# Substitutions in a nanobody against a DUF3263 protein

The target is a DUF3263 domain-containing protein from Actinomycetes.

Target sequence: MEHIPAPRDGDEPAPPAAAEPALSEREQQILAFEQKWWKHAGAKEQAIRDTFELSSTRYYQLLNALLDNPAALAHDPVLVGRLRRLRSTRARTRRR

Starting nanobody, numbered sequentially along the chain: QVQLVESGGGLVQAGGSLRLSCAASGRISDDYAIGWFRQAPGKEREIVGAIRLLLDNPYYADSVRGRVTISRDYAQNTVYLQMNSLKPEDTAVYYCAAYRLSLANSSVDEDSFDYWGQGTQVTVSS

Folding the sequences together gives this model.
Amino acid sequence: MEHIPAPRDGDEPAPPAAAEPALSEREQQILAFEQKWWKHAGAKEQAIRDTFELSSTRYYQLLNALLDNPAALAHDPVLVGRLRRLRSTRARTRRR
Amino acid sequence: QVQLVESGGGLVQAGGSLRLSCAASGRISDDYAIGWFRQAPGKEREIVGAIRLLLDNPYYADSVRGRVTISRDYAQNTVYLQMNSLKPEDTAVYYCAAYRLSLANSSVDEDSFDYWGQGTQVTVSS
């Protein structure tokens, strides 16, 4: 269904505003980082420090918040959905 | 806990193919990583490939890239290693191994794997 826009001074209709903010570059980098494999134990934690200048504790706090962000799901629904299930499966096992 | 049994090894001519199977007793749920390792005589055990089951996310070592594929059969709780264009250098005992996934655990280091099969011999003749 299409509606007729009202005429206005100087104008074409504005594009629709985004419903939610897009992921930052750092947030996108975190999602990509979760798809990597690491050759040695500890290599991921070292690369977290080198890439993001974060402790492992802070990185995982940000990752958990990112997985709950609707913009992350919109950005990569397959990966985010799978990571949410991994987190949820461990929580349910522990509660049992 | 998890018990793993490899099968499908044997003698094959260079250029040939084999499919190895890793069957799990007990439930391999999607929250495991499965790896394939090999050890040739006199050499250290090395990763061939791995998959994070929940993420459907494979890894292949450079020495075998383009010649191997990991797949799974959900109904039979089995992971396969398809090996093509086999070379005498691929002669080794092949092991499947597993560890439980977490958000923090994504290593292919053999020390990260908690459960190991007994191994199956692959011999590639020239």

All structures and binding effects here are computed, and only experiments could confirm them.

1. What does S102->D + L103->W do in the binder's CDR3? S102 grazes target L86 and R90, while L103 rests against target L63, L67, L86 and R87, its backbone hydrogen-bonded to K44. Predicted binding is essentially unchanged, so the starting design remains the running best. D102 meets target R90, and W103 trades target L86 for E34, Y60 and R90. The site seems to have room for a large ring, with no evident benefit.

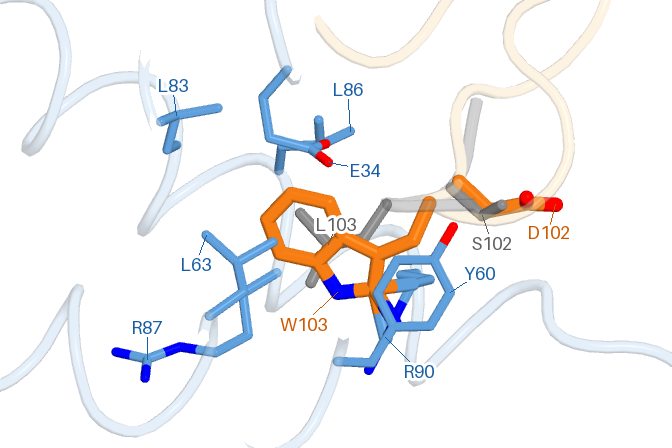
S102->D + L103->W near target Y60, L63 and R90, with old side chains gray, new ones orange and target residues blue. Throughout, dashed lines are the polar contacts of just the one model drawn; some don't hold up in repeat predictions, and the text doesn't count them.

2. How does A50->L + S106->V fare? Binder A50 lies against target W37, and binder S106 shares a backbone hydrogen bond with target W38. The predicted effect is negative. L50 still touches W37, but V106 contacts W38 without that bond, and binder S107 loses its own bond to W38. The added bulk may disturb this close pairing, though either substitution could be responsible.

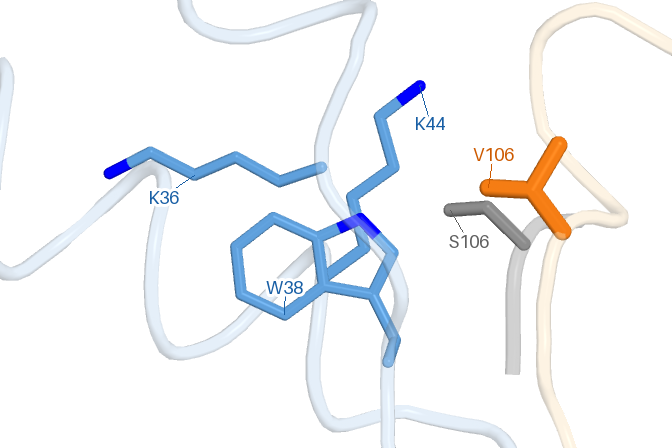
S106->V beside target K36, W38 and K44.

3. What follows from L103->Y + A104->Y? Binder L103 occupies the target's leucine-rich patch, and A104 lightly touches target K44, E45 and Y60. The modelled interface is about as good as before, and the pair is not kept. Y103 retains target L63, L67 and R87 and hydrogen-bonds to N64, and both tyrosines meet target Y60. These gains may simply offset the contacts lost with target L86 and K44.

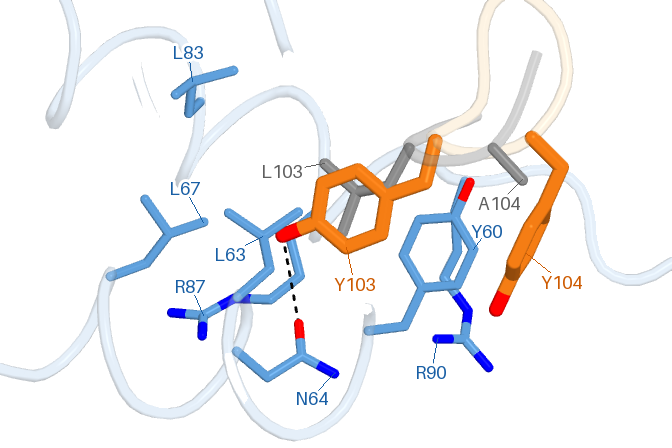
L103->Y + A104->Y with target Y60, L63, N64 and L67.

4. What happens with Y99->H + L103->D? Binder Y99 only brushes target W37, whereas L103 sits among the target leucines. Predicted binding is reduced. H99 has no steady partner, and D103 forms a salt bridge with target R90 but gives up the leucine patch and the bond to target K44. An exposed charge pair probably cannot replace that hydrophobic contact, although H99 may share the blame.

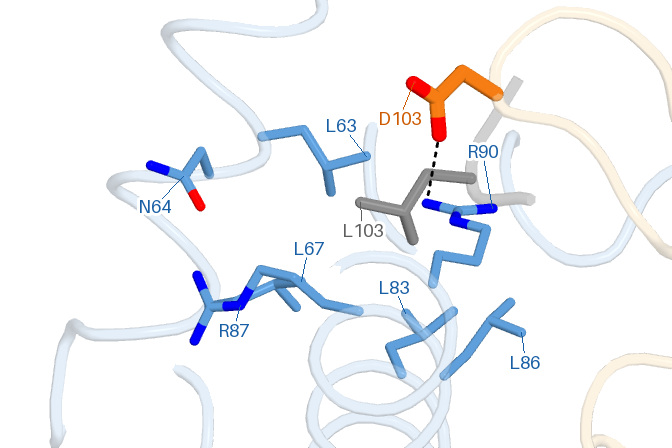
L103->D with target L63, L67, L86 and R90.

5. What does R52->Y do in CDR2? Binder R52 hydrogen-bonds to the backbone of target E34, Q35 and K36 and leans on W37. The modelled interface deteriorates sharply. Y52 keeps the W37 contact but none of those bonds, and binder N57 loses part of its hold on W37. Arginine can donate hydrogen bonds to several backbone carbonyls at once, which likely explains why tyrosine is such a poor replacement.

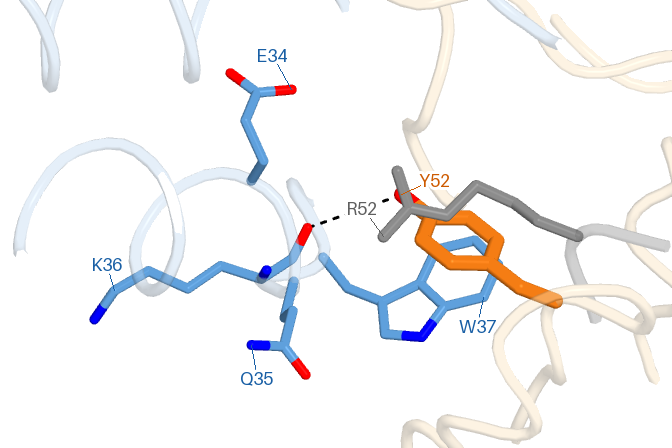
R52->Y beside target E34, Q35, K36 and W37.

6. How does the design respond to Y59->R + S102->G? Binder Y59 rests on target W37, and S102 skims target L86 and R90. The variant is predicted to bind more weakly. R59 still reaches W37 and G102 grazes L86, but binder N57 loses contacts with W37 and binder L103 loses its bond to target K44. Removing an aromatic neighbour of W37 or loosening CDR3 with glycine could each contribute.

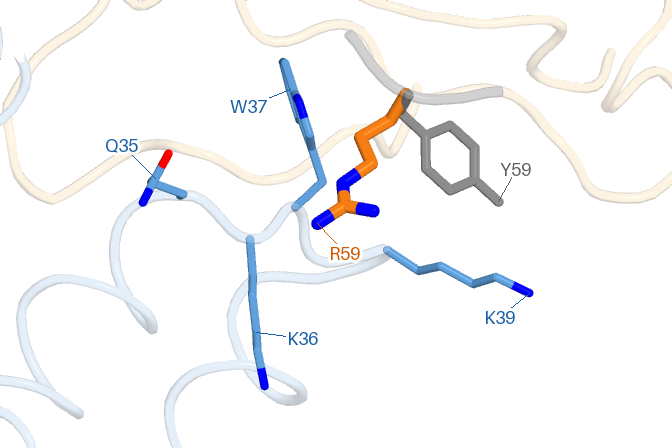
Y59->R with target Q35, K36, W37 and K39.

7. What comes of L54->V + S107->Y? Binder L54 contacts target R85 and L86, and binder S107 hydrogen-bonds to the backbone of target W38. The predicted effect is roughly neutral, leaving the starting design as the running best. V54 shifts to target R82, bonding through its backbone, while Y107 spreads over target W38, H40, A41 and K44. The added contact may be balanced by losses, including the bond from binder R52 to target K36.

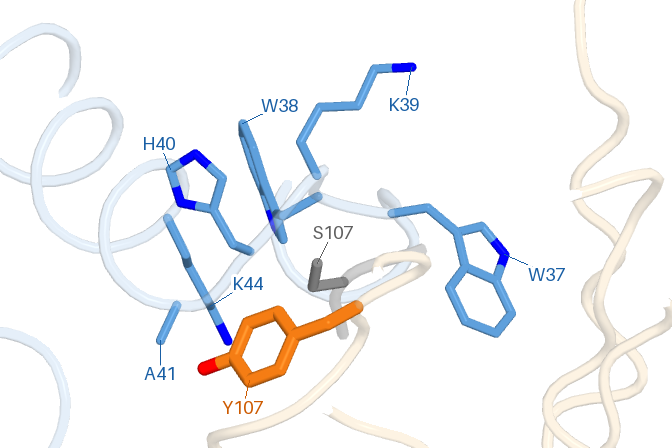
S107->Y with target W38, H40, A41 and K44.

8. What is the effect of D56->Q + P58->T? Binder D56 makes only glancing contact with target R82, as binder P58 does with target W37. Predicted binding is improved, and this design becomes the running best. Q56 settles against R82, while T58 stays marginal. Binder N57 exchanges its W37 contacts for a hydrogen bond to the backbone of target Q35. Glutamine's longer reach or a loop freed of proline may help, but the step does not separate them.

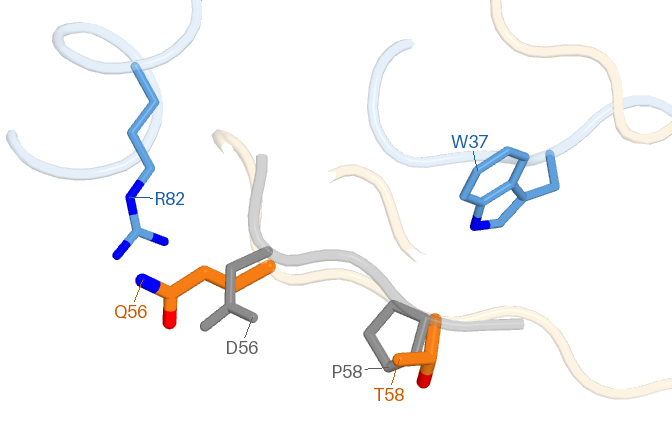
D56->Q + P58->T with target W37 and R82.

9. Where does L55->Q + D111->I lead? Binder L55 lies against target R82 and L83, its backbone bonded to R82, while binder D111 has no steady target contact. The modelled interface deteriorates. Q55 hydrogen-bonds to target Q35 and R82 but leaves L83, and I111 just reaches target A41. Binder R52 also loses its bond to target E34 and sits near the like-charged R82. A polar residue at 55 may unsettle CDR2 despite making new bonds.

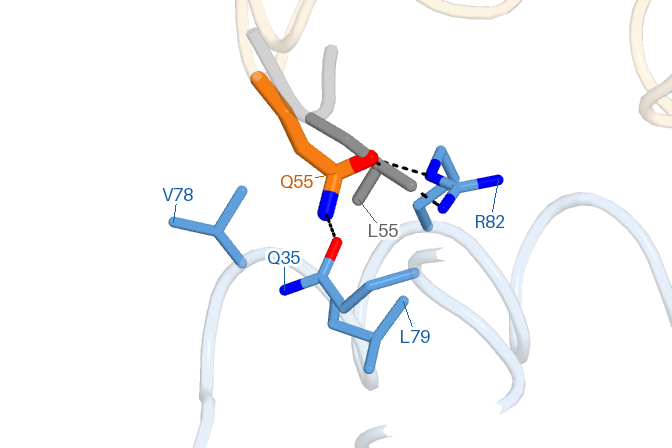
L55->Q near target Q35, V78 and R82, with the old binder laid onto the new pose.

10. What about A50->I + I51->G? Binder A50 sits against target W37, which binder I51 scarcely reaches. Predicted binding is reduced. I50 and G51 make much the same contacts as their predecessors, and binder L101 loses target L86. Together with step 2, this suggests that position 50 prefers a small side chain, but neither step isolates it, and glycine at 51 could weaken the nanobody's own packing.

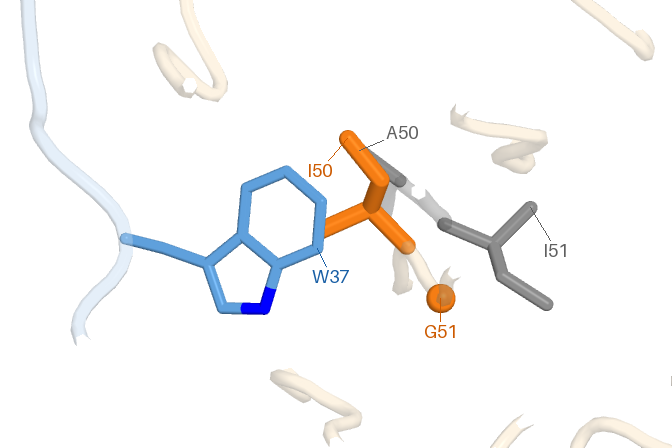
A50->I + I51->G beside target W37.

11. What does D111->E do? Binder D111 has no lasting contact with the target. Predicted binding is practically unchanged, and the substitution is not carried forward. E111 finds no partner either, so lengthening this acidic side chain apparently matters little.

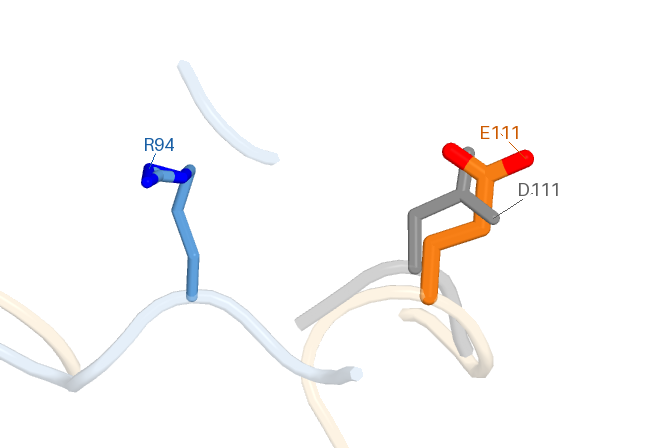
D111->E with target R94.

12. How does L54->A + N57->S turn out? In the running best, binder L54 touches target R82, R85 and L86, and binder N57 bonds to the backbone of target Q35. The predicted effect is negative. A54 retains L86 and makes a backbone bond to R82 but loses R85, while S57 only skims target Q35 and W37. Both side chains are shorter, so lost packing, the lost Q35 bond or both probably account for the result.

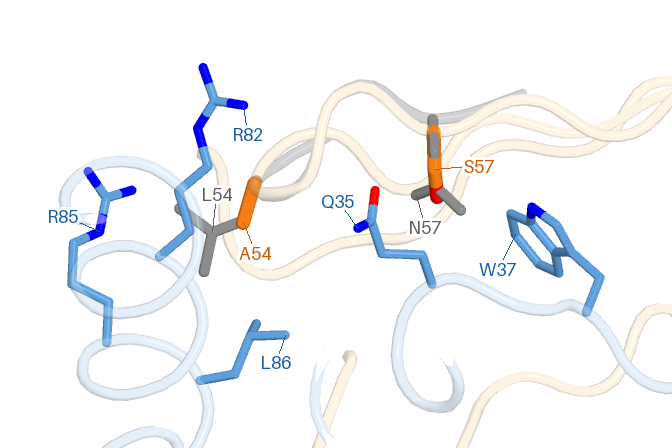
L54->A + N57->S with target Q35, W37, R82, R85 and L86.

13. What happens with S112->N? Binder S112 makes faint contact with target R94. The modelled interface holds about level, and the running best stays. N112 has no steady target contact, which suggests that this position is peripheral.

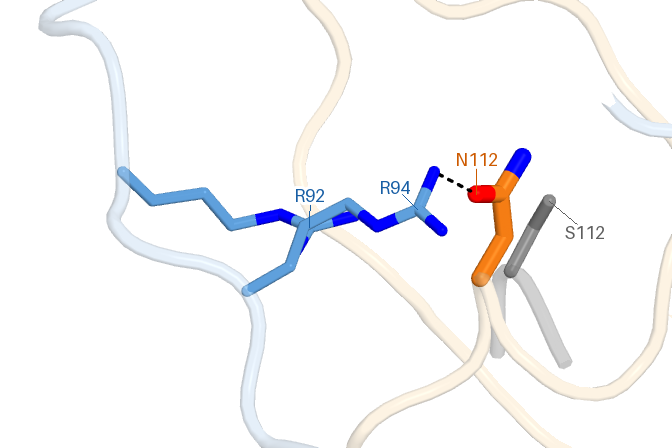
S112->N with target R92 and R94.

14. What follows from V108->R? Binder V108 touches target W37 and pairs its backbone with that of W38. The new design is predicted to bind more tightly and becomes the running best. R108 preserves the backbone bond and lies along target W37, W38 and K39. No salt bridge appears, so the benefit likely comes from a longer side chain covering more of this loop.

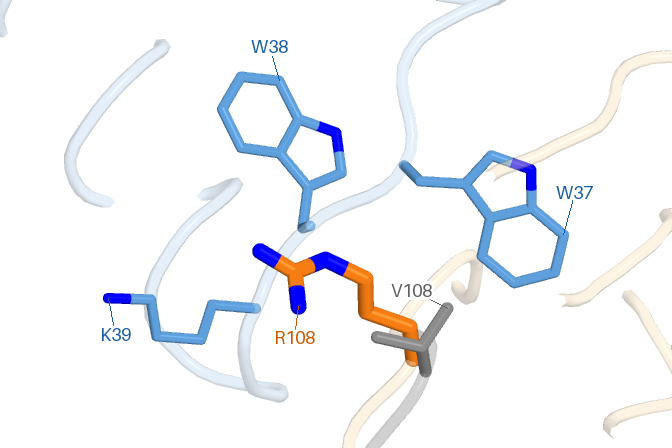
V108->R beside target W37, W38 and K39.

15. How does L101->A + R108->W fare? Binder L101 contacts target L86, and binder R108 covers target W37, W38 and K39. The predicted effect is positive, and both substitutions enter the running best. A101 only grazes target L86 and T89. W108 keeps the arginine's partners and backbone bond, while binder D109 moves from target H40 to K39. A broad, neutral ring may suit this aromatic, positively charged loop better, though trimming position 101 could also contribute.

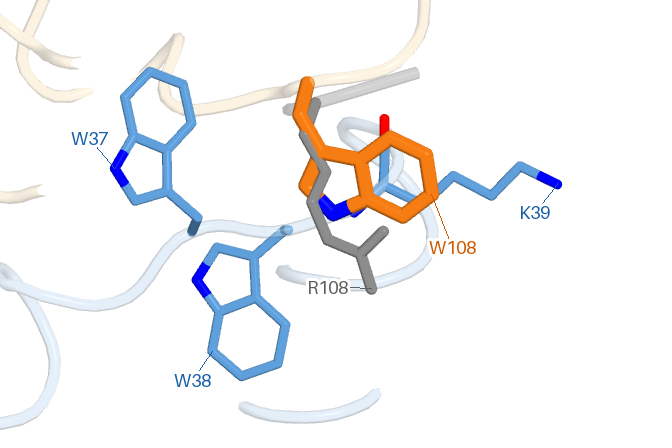
R108->W beside target W37, W38 and K39.

16. What comes of S107->Y + F113->Y? Binder S107 now touches target H40 and bonds to the backbone of A41, while binder F113 has no steady target contact. Predicted binding is reduced, so the pair is dropped. Y107 meets target W38, H40 and A41 without that bond, and Y113 brushes target W37. Binder R52 loses its bonds to target E34 and K36, a plausible cause. Y107 was tolerated in step 7, so the cost may depend on its new surroundings or on Y113.

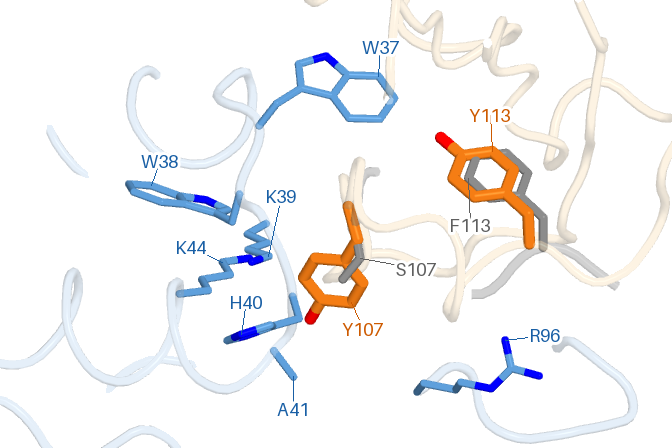
S107->Y + F113->Y with target W37, W38, H40 and A41.

The overall best design comes from step 15 and carries D56->Q + P58->T + L101->A + V108->W. It is predicted to bind far more tightly than the starting design, and its interface is modelled with confidence.

Final nanobody: QVQLVESGGGLVQAGGSLRLSCAASGRISDDYAIGWFRQAPGKEREIVGAIRLLLQNTYYADSVRGRVTISRDYAQNTVYLQMNSLKPEDTAVYYCAAYRASLANSSWDEDSFDYWGQGTQVTVSS

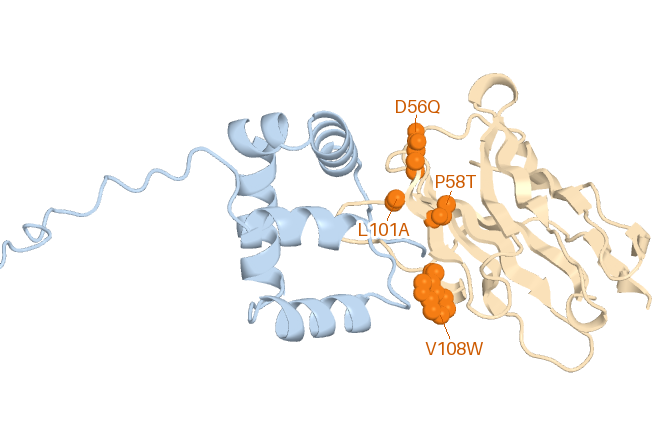
The final complex, with the target pale blue, the binder pale orange and side chains that differ from the start as orange spheres.

The predictions favor a binder that holds both the target's E34 to K44 stretch, centred on W37 and W38, and its leucine-rich helical surface. At the first site, the clearest preference is for arginine at binder position 52, donating hydrogen bonds to the target backbone. Binder N57 and S106 through D109 add further bonds to that backbone. Position 108 favors a large side chain, with tryptophan in the best design, alongside alanine at 101. A small A50 and an aromatic Y59 complete the binder's surround for target W37, though the evidence for them comes from paired substitutions.

On the helical surface, the predictions favor hydrophobic side chains at binder positions 54, 55 and 103. Leucine serves at each, and aromatic rings at 103 appear tolerated. Binder Q56, introduced together with T58, adds contact with target R82.

The models argue most strongly against giving up the hydrogen bonds of binder R52. More tentatively, they disfavor an acidic residue at 103, a polar one at 55, extra bulk at 50 and shortening 54 and 57 together. Conservative substitutions at the peripheral positions 111 and 112 bring no predicted gain.